# Side-chain changes in a nanobody against a plasmid stabilisation protein

The target was a plasmid stabilisation system protein from Neisseriaceae. Its site was a largely helical surface, with hydrophobic side chains set among acidic residues and glutamines.

Target sequence: MYKIQFDPFYELELEQILISIITDYTMDYAQKIVQQLDQTIVQLQTFPKMYAVYADVPLYRKFTVAQKYTVFYTVDDEEQVITIVHIFPSMRDLPSLLN

Starting nanobody (VHH): EVQLVESGGGVVQPGGSLRLSCAASGFTLTDYIMHWVRQAPGKGPEWVSSIFGYSGAKLYADSVKGRFTISRDNSKNTLYLQMNSLRPEDTALYYCARTGYDRVGAFLDGFYFDYSSQGTLVTVSS

The predicted pose of the binder on its target:
């Protein structure tokens, strides 16, 4: 199985999203979002390439959680490592945020 | 060994104030998201407030905004809840809880409360 690591950018970006969710909705909904992230990331350890390459930055692959948050990751087949790099609200200008 | 020990509960009149403390041992508070949770008699747990680890961002449930303040003293590894303008509906068992922030998968075992204190009773009655 592949190892998972998290980029500091992802950790900060997720913190801001969770603060926003708790502020605008509930703690329970924030926990549900985290649970969905966890479930998807666990699947990547077995199926690292199950999600499509992101055409604008082909090093990245992407998936969406709750149809609202897009997660970008990279796969290193040689080291068998997945790096979770970014998470953004899906309606943002993603190409400009990735550079 | 991770331990959370709370204190400061008691009986107060409506409009009064209390300060709850939660002393942590076996971990550093700033590495985790810390929470205050309350449970009124016959009801389920209700989230009250959180403070995020290194950022220090503070969040409150709507029912307590403007009346309660979460804080921490990192030199004493202690979490606080200052409760002002207390109302009868604030009567509950209050406990502190920890969410893991620093593991593989960041939140795999962590955004749920992995450790919590036993609780201190706050009674607001005339």
């Amino acid at each position: 199985m592949y190892k998972i690591q998290f980029d500091p950018f992802y950790e900060l970006e997720l913190e801001q999203i969770l603060i926003s969710i708790i502020t605008d909705y509930t703690m329970d909904y924030a926990q549900k979002i985290v649970q969905q992230l966890d479930q998807t990331i666990v699947q990547l350890q077995t199926f690292p390439k199950m999600y499509a390459v992101y055409a604008d930055v082909p090093l990245y692959r992407k998936f969406t959680v709750a149809q609202k948050y897009t997660v970008f990751y990279t796969v290193d087949d040689e080291e068998q490592v997945i790096t979770i790099v970014h998470i953004f609200p899906s309606m943002r200008d993603l190409p400009s945020l990735l550079n | 060994e991770v331990q959370l020990v709370e204190s400061g509960g008691g009986v107060v009149q409506p409009g009064g104030s209390l300060r709850l403390s939660c002393a942590a041992s076996g971990f550093t508070l700033t590495d985790y998201i810390m929470h205050w949770v309350r449970q009124a008699p016959g009801k389920g747990p209700e989230w009250v407030s959180s403070i995020f680890g290194y950022s220090g961002a503070k969040l409150y449930a709507d029912s307590v905004k403007g009346r309660f303040t979460i804080s921490r003293d990192n030199s004493k590894n202690t979490l606080y809840l200052q409760m002002n303008s207390l109302r009868p509906e604030d009567t509950a068992l209050y406990y502190c809880a920890r969410t893991g922030y620093d593991r593989v998968g960041a939140f795999l075992d962590g955004f749920y409360f992995d450790y919590s204190s036993q609780g201190t009773l706050v009674t607001v009655s005339s």

Residues are numbered sequentially along each chain, not by an antibody scheme. At the start, binder W47, F52, A57 and L59 gathered around target I19 and I22, while binder S55 hydrogen-bonded to target E15. In the binder's long CDR3 loop, F107, F111 and Y112 covered a patch that included target L14, L18, Q31 and V34.

All structures and outcomes here were computed, and none was measured in an experiment.

## 1. Candidate F52R

F52R, in the binder's CDR2 loop, was predicted to weaken binding. The phenylalanine had rested against target E15, I19 and I22, whereas the arginine variant could not be placed reliably. A charged group probably suited the two isoleucines poorly, even with a glutamate nearby.

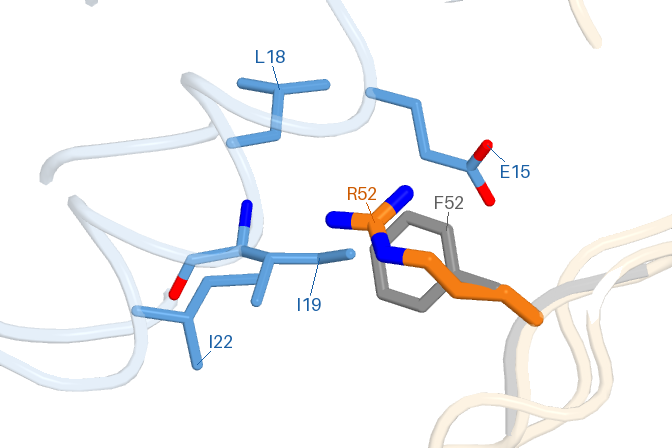
F52R laid onto the earlier pose, with the old side chain gray, the new one orange, and target E15, L18, I19 and I22 blue. Only one of the repeated predictions is pictured each time, with dashes for its possible hydrogen bonds; a bond that most other predictions lack is treated as absent in the text.

## 2. Candidate A57W

The modelled interface deteriorated with A57W. Alanine had touched target I19, and with tryptophan no dependable pose emerged. The indole ring may have been too bulky for a spot that accommodated a methyl group.

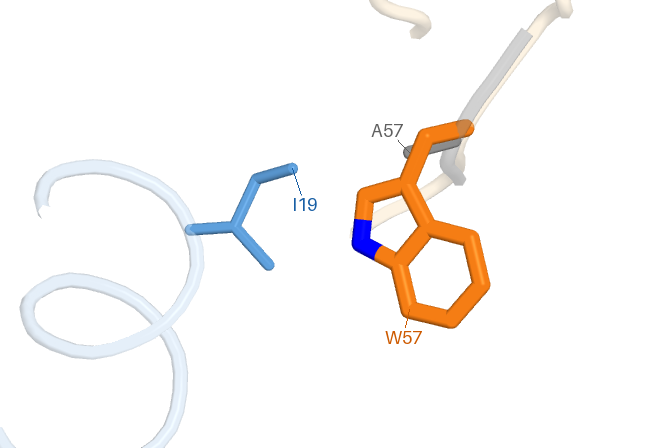
A57W laid onto the earlier pose, beside target I19.

## 3. Candidate Y54H

Y54H was predicted to strengthen binding and became the running best. Tyrosine had made no consistent target contact, but histidine lay against target L12 and E15, with a backbone hydrogen bond to E15. The smaller ring perhaps let CDR2 settle closer to the helix.

Elsewhere, binder Y101 reached target E11 and binder D102 reached target F6, while contact with target V34 passed from binder F107 to Y112.

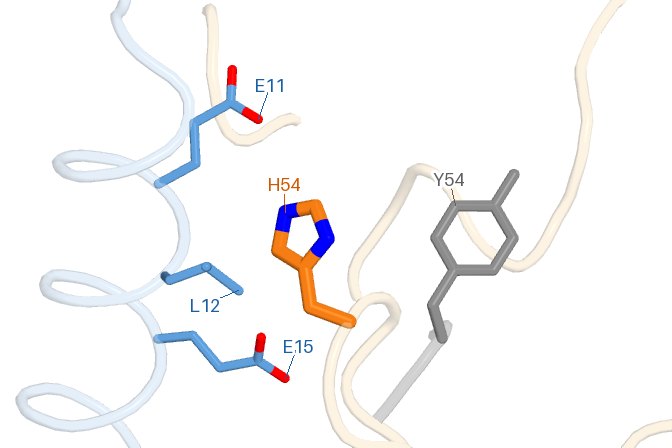
Y54H with target E11, L12 and E15.

## 4. Candidate Y112L

With Y112L the modelled interface improved, and the change was carried forward alongside Y54H. Tyrosine had touched target V34 and Q35; leucine kept only V34, while binder V104 gained a backbone hydrogen bond to target D38. A compact aliphatic side chain is a natural partner for valine, and it may have given CDR3 room to adjust.

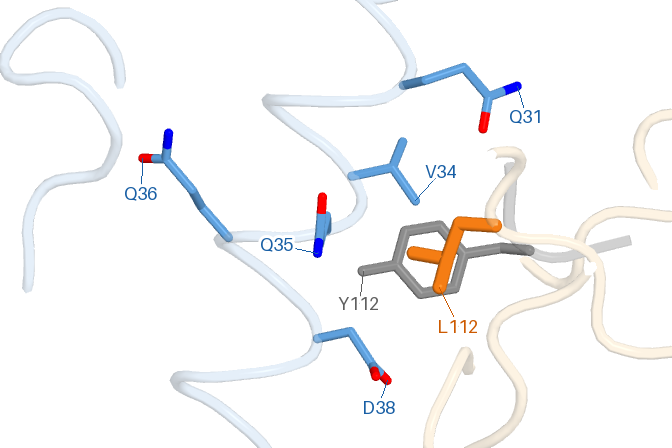
Y112L with target Q31, V34, Q35, Q36 and D38.

## 5. Candidate Y101N

The predicted effect of Y101N, in CDR3, was negative. The ring had lain against target E11 and E15, but asparagine found no lasting partner. Binder H54 also lost target E11, and binder V104 and G105 lost their backbone hydrogen bonds to target D38. The shorter side chain probably could not span the same gap.

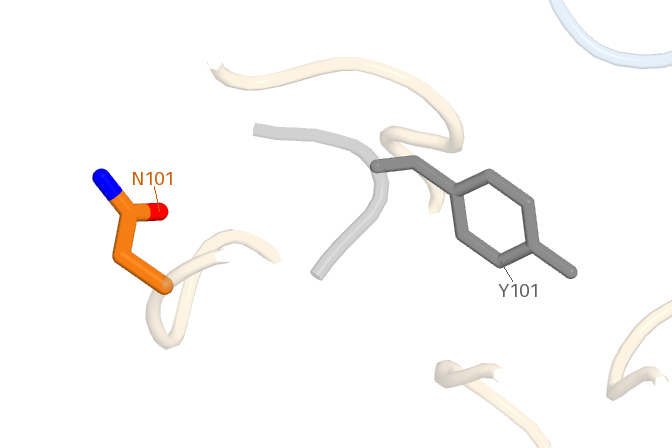
Y101N, with the old binder laid onto the new pose.

## 6. Candidate Y101P

Y101P was also predicted to weaken binding. Where tyrosine had contacted target E11 and E15, proline only grazed E11, and binder H54, V104 and G105 lost the same contacts as with asparagine. That shared pattern suggested that removing the tyrosine mattered more than proline's rigid backbone did.

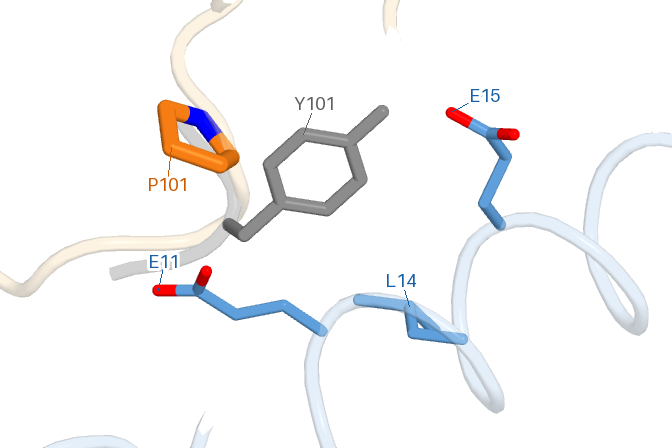
Y101P with target E11, L14 and E15.

## 7. Candidate G105H

G105H left predicted binding essentially unchanged, so the running best kept its glycine. A backbone hydrogen bond to target D38 gave way to a glancing contact with that residue, and binder F107 lost target Q35. The contacts did not explain why these losses carried no clear cost.

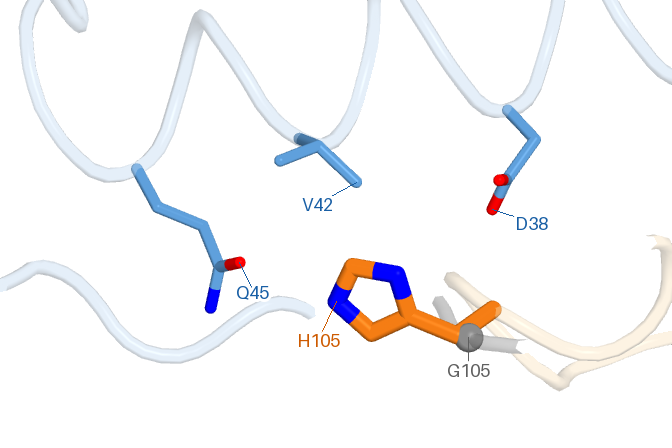
G105H with target D38, V42 and Q45.

## 8. Candidate F52R

When F52R was made on the running best containing H54 and L112, the modelled interface deteriorated sharply. Phenylalanine had by now been contacting target L18 as well as E15, I19 and I22. Arginine again gave no trustworthy pose, consistent with a poor match to this mostly nonpolar patch.

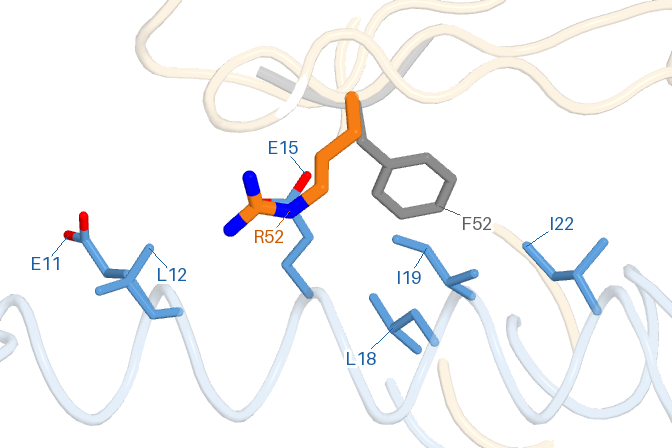
F52R laid onto the earlier pose, with target E11, L12, E15, L18, I19 and I22.

## 9. Candidate F52V

F52V had a strongly negative predicted effect. Without the ring that had covered target E15, L18, I19 and I22, the binder's position became uncertain. Hydrophobicity alone seemed insufficient, since valine is nonpolar but lacks the reach and flat face of phenylalanine.

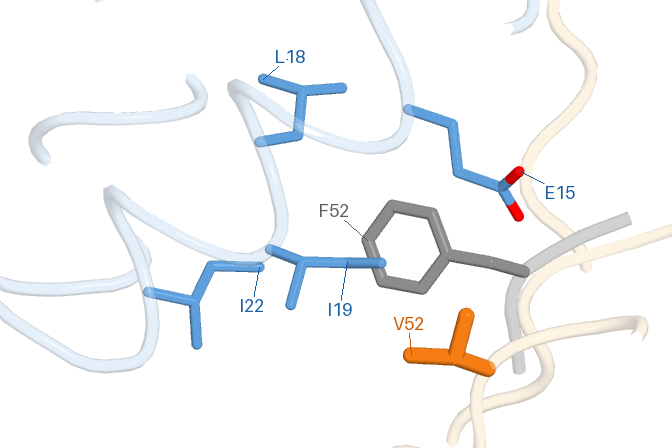
F52V with target E15, L18, I19 and I22.

## 10. Candidate L59I

L59I, just beyond the CDR2 turn, was predicted to weaken binding. Both isomers touched target I22, but binder V104 lost its backbone hydrogen bond to target D38, and binder F107 lost target Q35. The local contact offered no explanation, although a different side-chain shape might have altered how the whole binder sat.

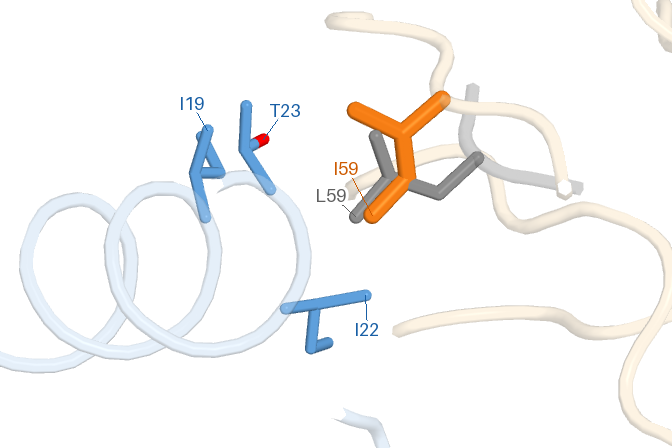
L59I with target I19, I22 and T23.

## 11. Candidate F52Y

Predicted binding weakened greatly with F52Y. Phenylalanine had fitted against target E15, L18, I19 and I22, yet adding a single hydroxyl left no reliable pose. There may have been too little room for that group, or no partner to replace the water it would shed on burial.

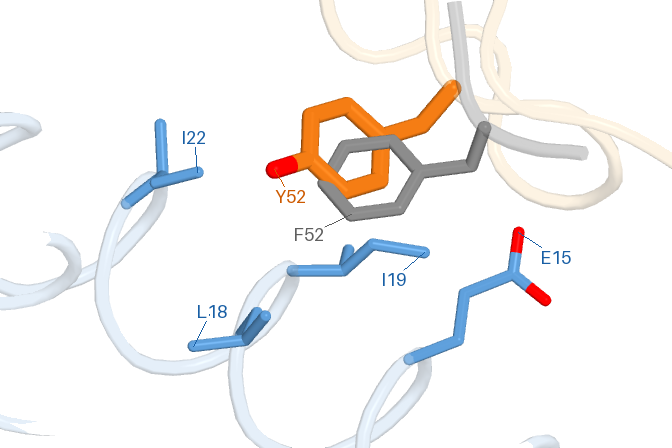
F52Y with target E15, L18, I19 and I22.

## 12. Candidate R103N

The predicted effect of R103N was positive, and it joined Y54H and Y112L in the running best. Arginine had leaned on target V34, whereas asparagine only brushed target F6 and D38.

The gains appeared among its neighbours: binder V104 met target V42, binder A106 formed a backbone hydrogen bond to target D38, and binder F107 traded target Q35 for V34. Binder V104 gave up its own bond to target D38, and binder H54 lost target E11. The shorter side chain probably helped indirectly, by letting the loop repack.

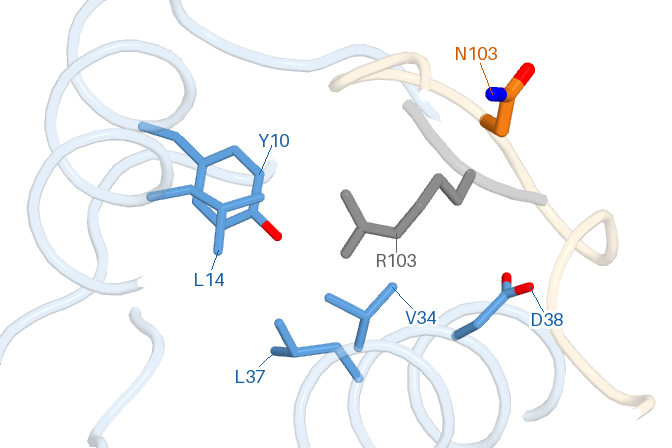
R103N with target Y10, L14, V34, L37 and D38.

## 13. Candidate G56Y

The modelled interface deteriorated with G56Y. Glycine had been in marginal contact with target E15; tyrosine held no steady contact, and the pose shifted. Binder H54 gained packing and a hydrogen bond with target E11, and binder L108 reached target A30. However, binder W47, F52 and V104 lost target I22, L18 and I4, respectively, and these hydrophobic losses may have outweighed the gains.

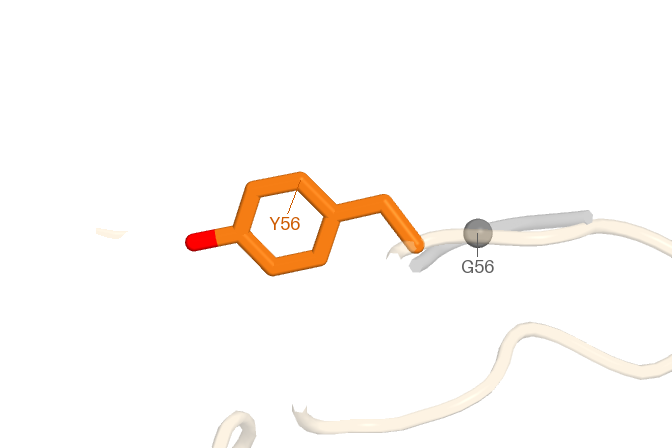
G56Y, with no target residue near enough to be drawn.

## 14. Candidate Y101S

Y101S was predicted to weaken binding substantially. Tyrosine had rested on target E11 and E15 and was now hydrogen-bonded to E15, while serine made no persistent contact. Binder D102 lost target F6 and binder V104 lost target I4 and I41, although binder L59 gained target I19. A hydroxyl on so short a side chain apparently could not substitute for tyrosine.

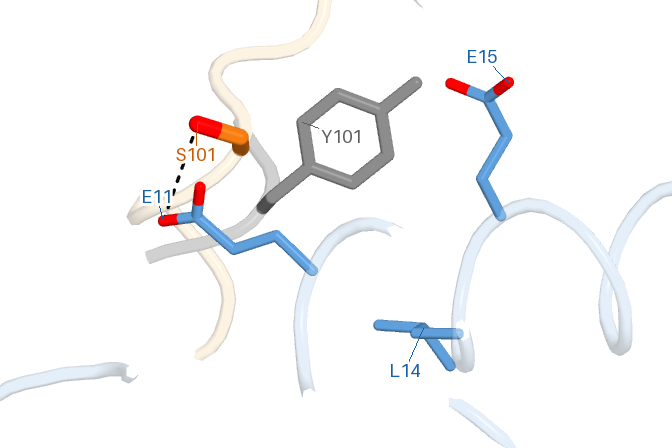
Y101S with target E11, L14 and E15.

## 15. Candidate F52Y

Repeated with N103 in place, F52Y again had a strongly negative predicted effect. Phenylalanine had contacted target E15, L18 and I19, and the tyrosine variant could not be positioned with confidence. The repacked CDR3 seemed to make the hydroxyl no more tolerable.

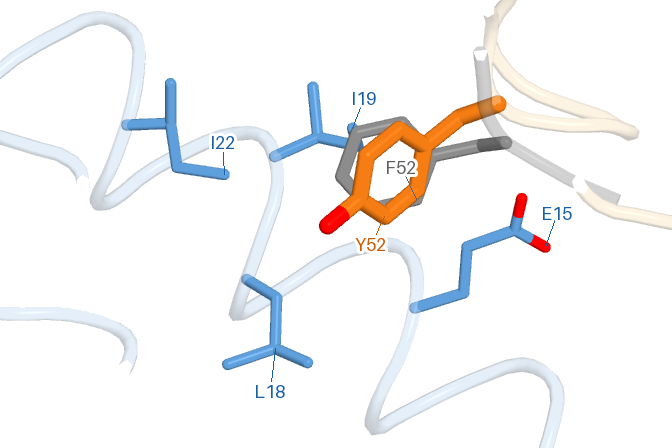
F52Y with target E15, L18, I19 and I22.

## 16. Candidate H54P

With H54P the modelled interface deteriorated severely. Proline still touched target E15, but lacked histidine's contact with target L12 and its backbone hydrogen bond to E15. Binder A57 and L108 also lost target I19 and D38, respectively. Proline has no backbone NH and restricts loop shape, either of which could have contributed.

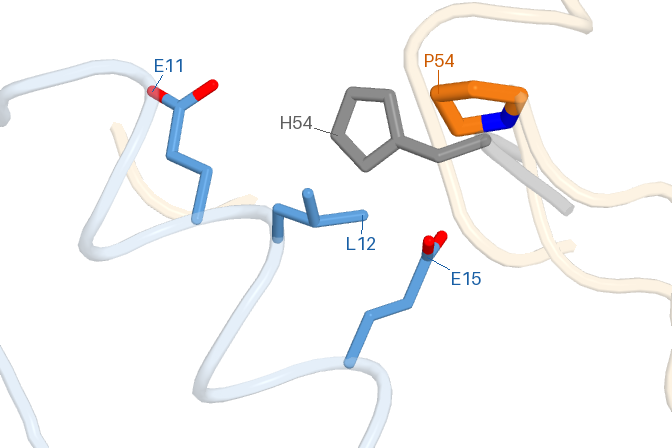
H54P with target E11, L12 and E15.

## 17. Candidate L59R

L59R had a negative predicted effect. Arginine preserved leucine's contact with target I22 and added a hydrogen bond to target T23. Yet backbone hydrogen bonds disappeared between binder A106 and F107 and target D38, and between binder L108 and target Q35. As with isoleucine, replacing this leucine appeared to unsettle CDR3.

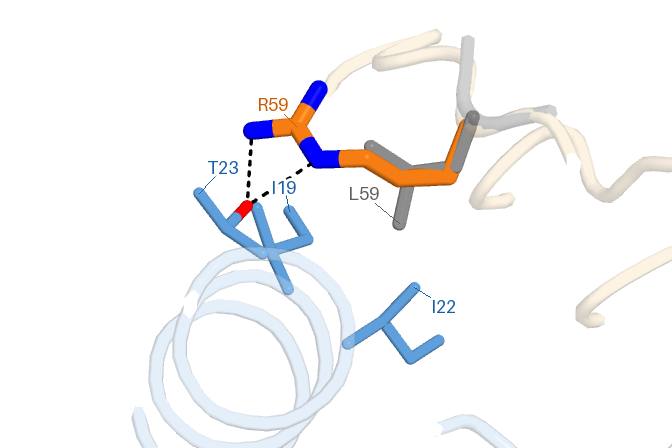
L59R with target I19, I22 and T23.

## 18. Candidate H54R

H54R was predicted to weaken binding greatly. Arginine retained histidine's contacts with target L12 and E15 and added a salt bridge to target E11, while binder L59 gained target I19. However, binder V104 lost target I4, and binder A106 and F107 lost their backbone hydrogen bonds to target D38. An attractive local charge pair may have come at the expense of CDR3's fit.

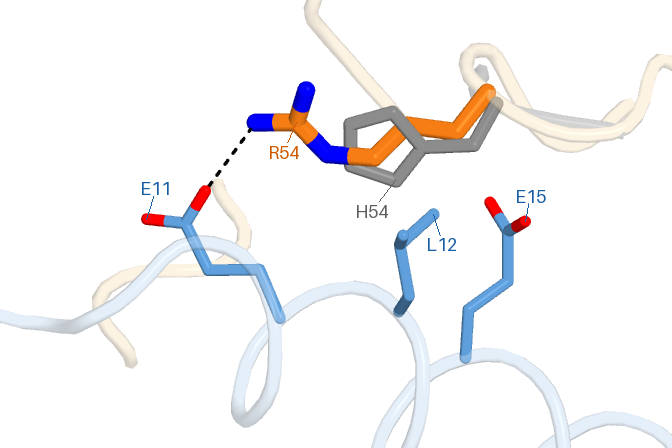
H54R with target E11, L12 and E15.

## The resulting design and what the target wants

The overall best combined Y54H, R103N and Y112L. Its predicted binding was far stronger than that of the starting design, although the modelled interface was only moderately confident.

Final sequence: EVQLVESGGGVVQPGGSLRLSCAASGFTLTDYIMHWVRQAPGKGPEWVSSIFGHSGAKLYADSVKGRFTISRDNSKNTLYLQMNSLRPEDTALYYCARTGYDNVGAFLDGFLFDYSSQGTLVTVSS

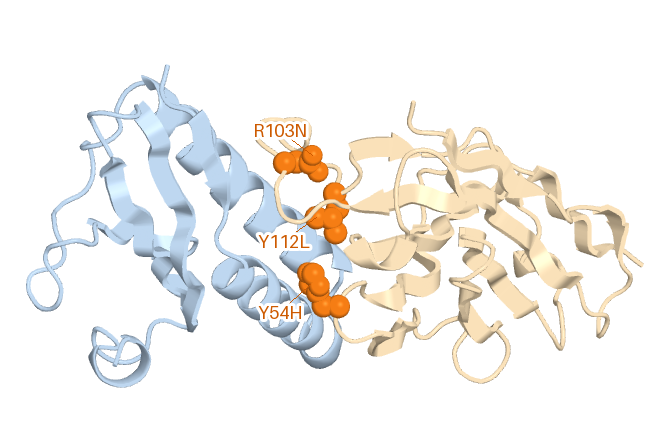
The final complex, with the target pale blue, the binder pale orange and the changed side chains (Y54H, R103N and Y112L) as orange spheres.

Around CDR2, the predictions favored phenylalanine at binder position 52, against target E15, L18 and I19, and histidine at position 54, beside target L12 and E15. They preferred the small binder residues G56 and A57 to the aromatics tried there, and leucine at position 59, which shared target I22 with binder W47.

In CDR3, they favored tyrosine at 101 to reach target E11 and E15, a short polar asparagine at 103, and leucine at 112 against target M27, Q31 and V34. Binder V104 occupied the hydrophobic patch of target I4, F6, I41 and V42, while binder residues 105 to 108 made backbone hydrogen bonds with target D38 or Q35. Within binder residues 104 to 108, only 105 was varied, and it tolerated histidine.

The predictions argued against charge, a hydroxyl or a smaller side chain at binder position 52, short residues at 101, and proline at 54. They also disfavored arginine at 54 or 59, where a new polar contact coincided with the loss of CDR3's backbone hydrogen bonds.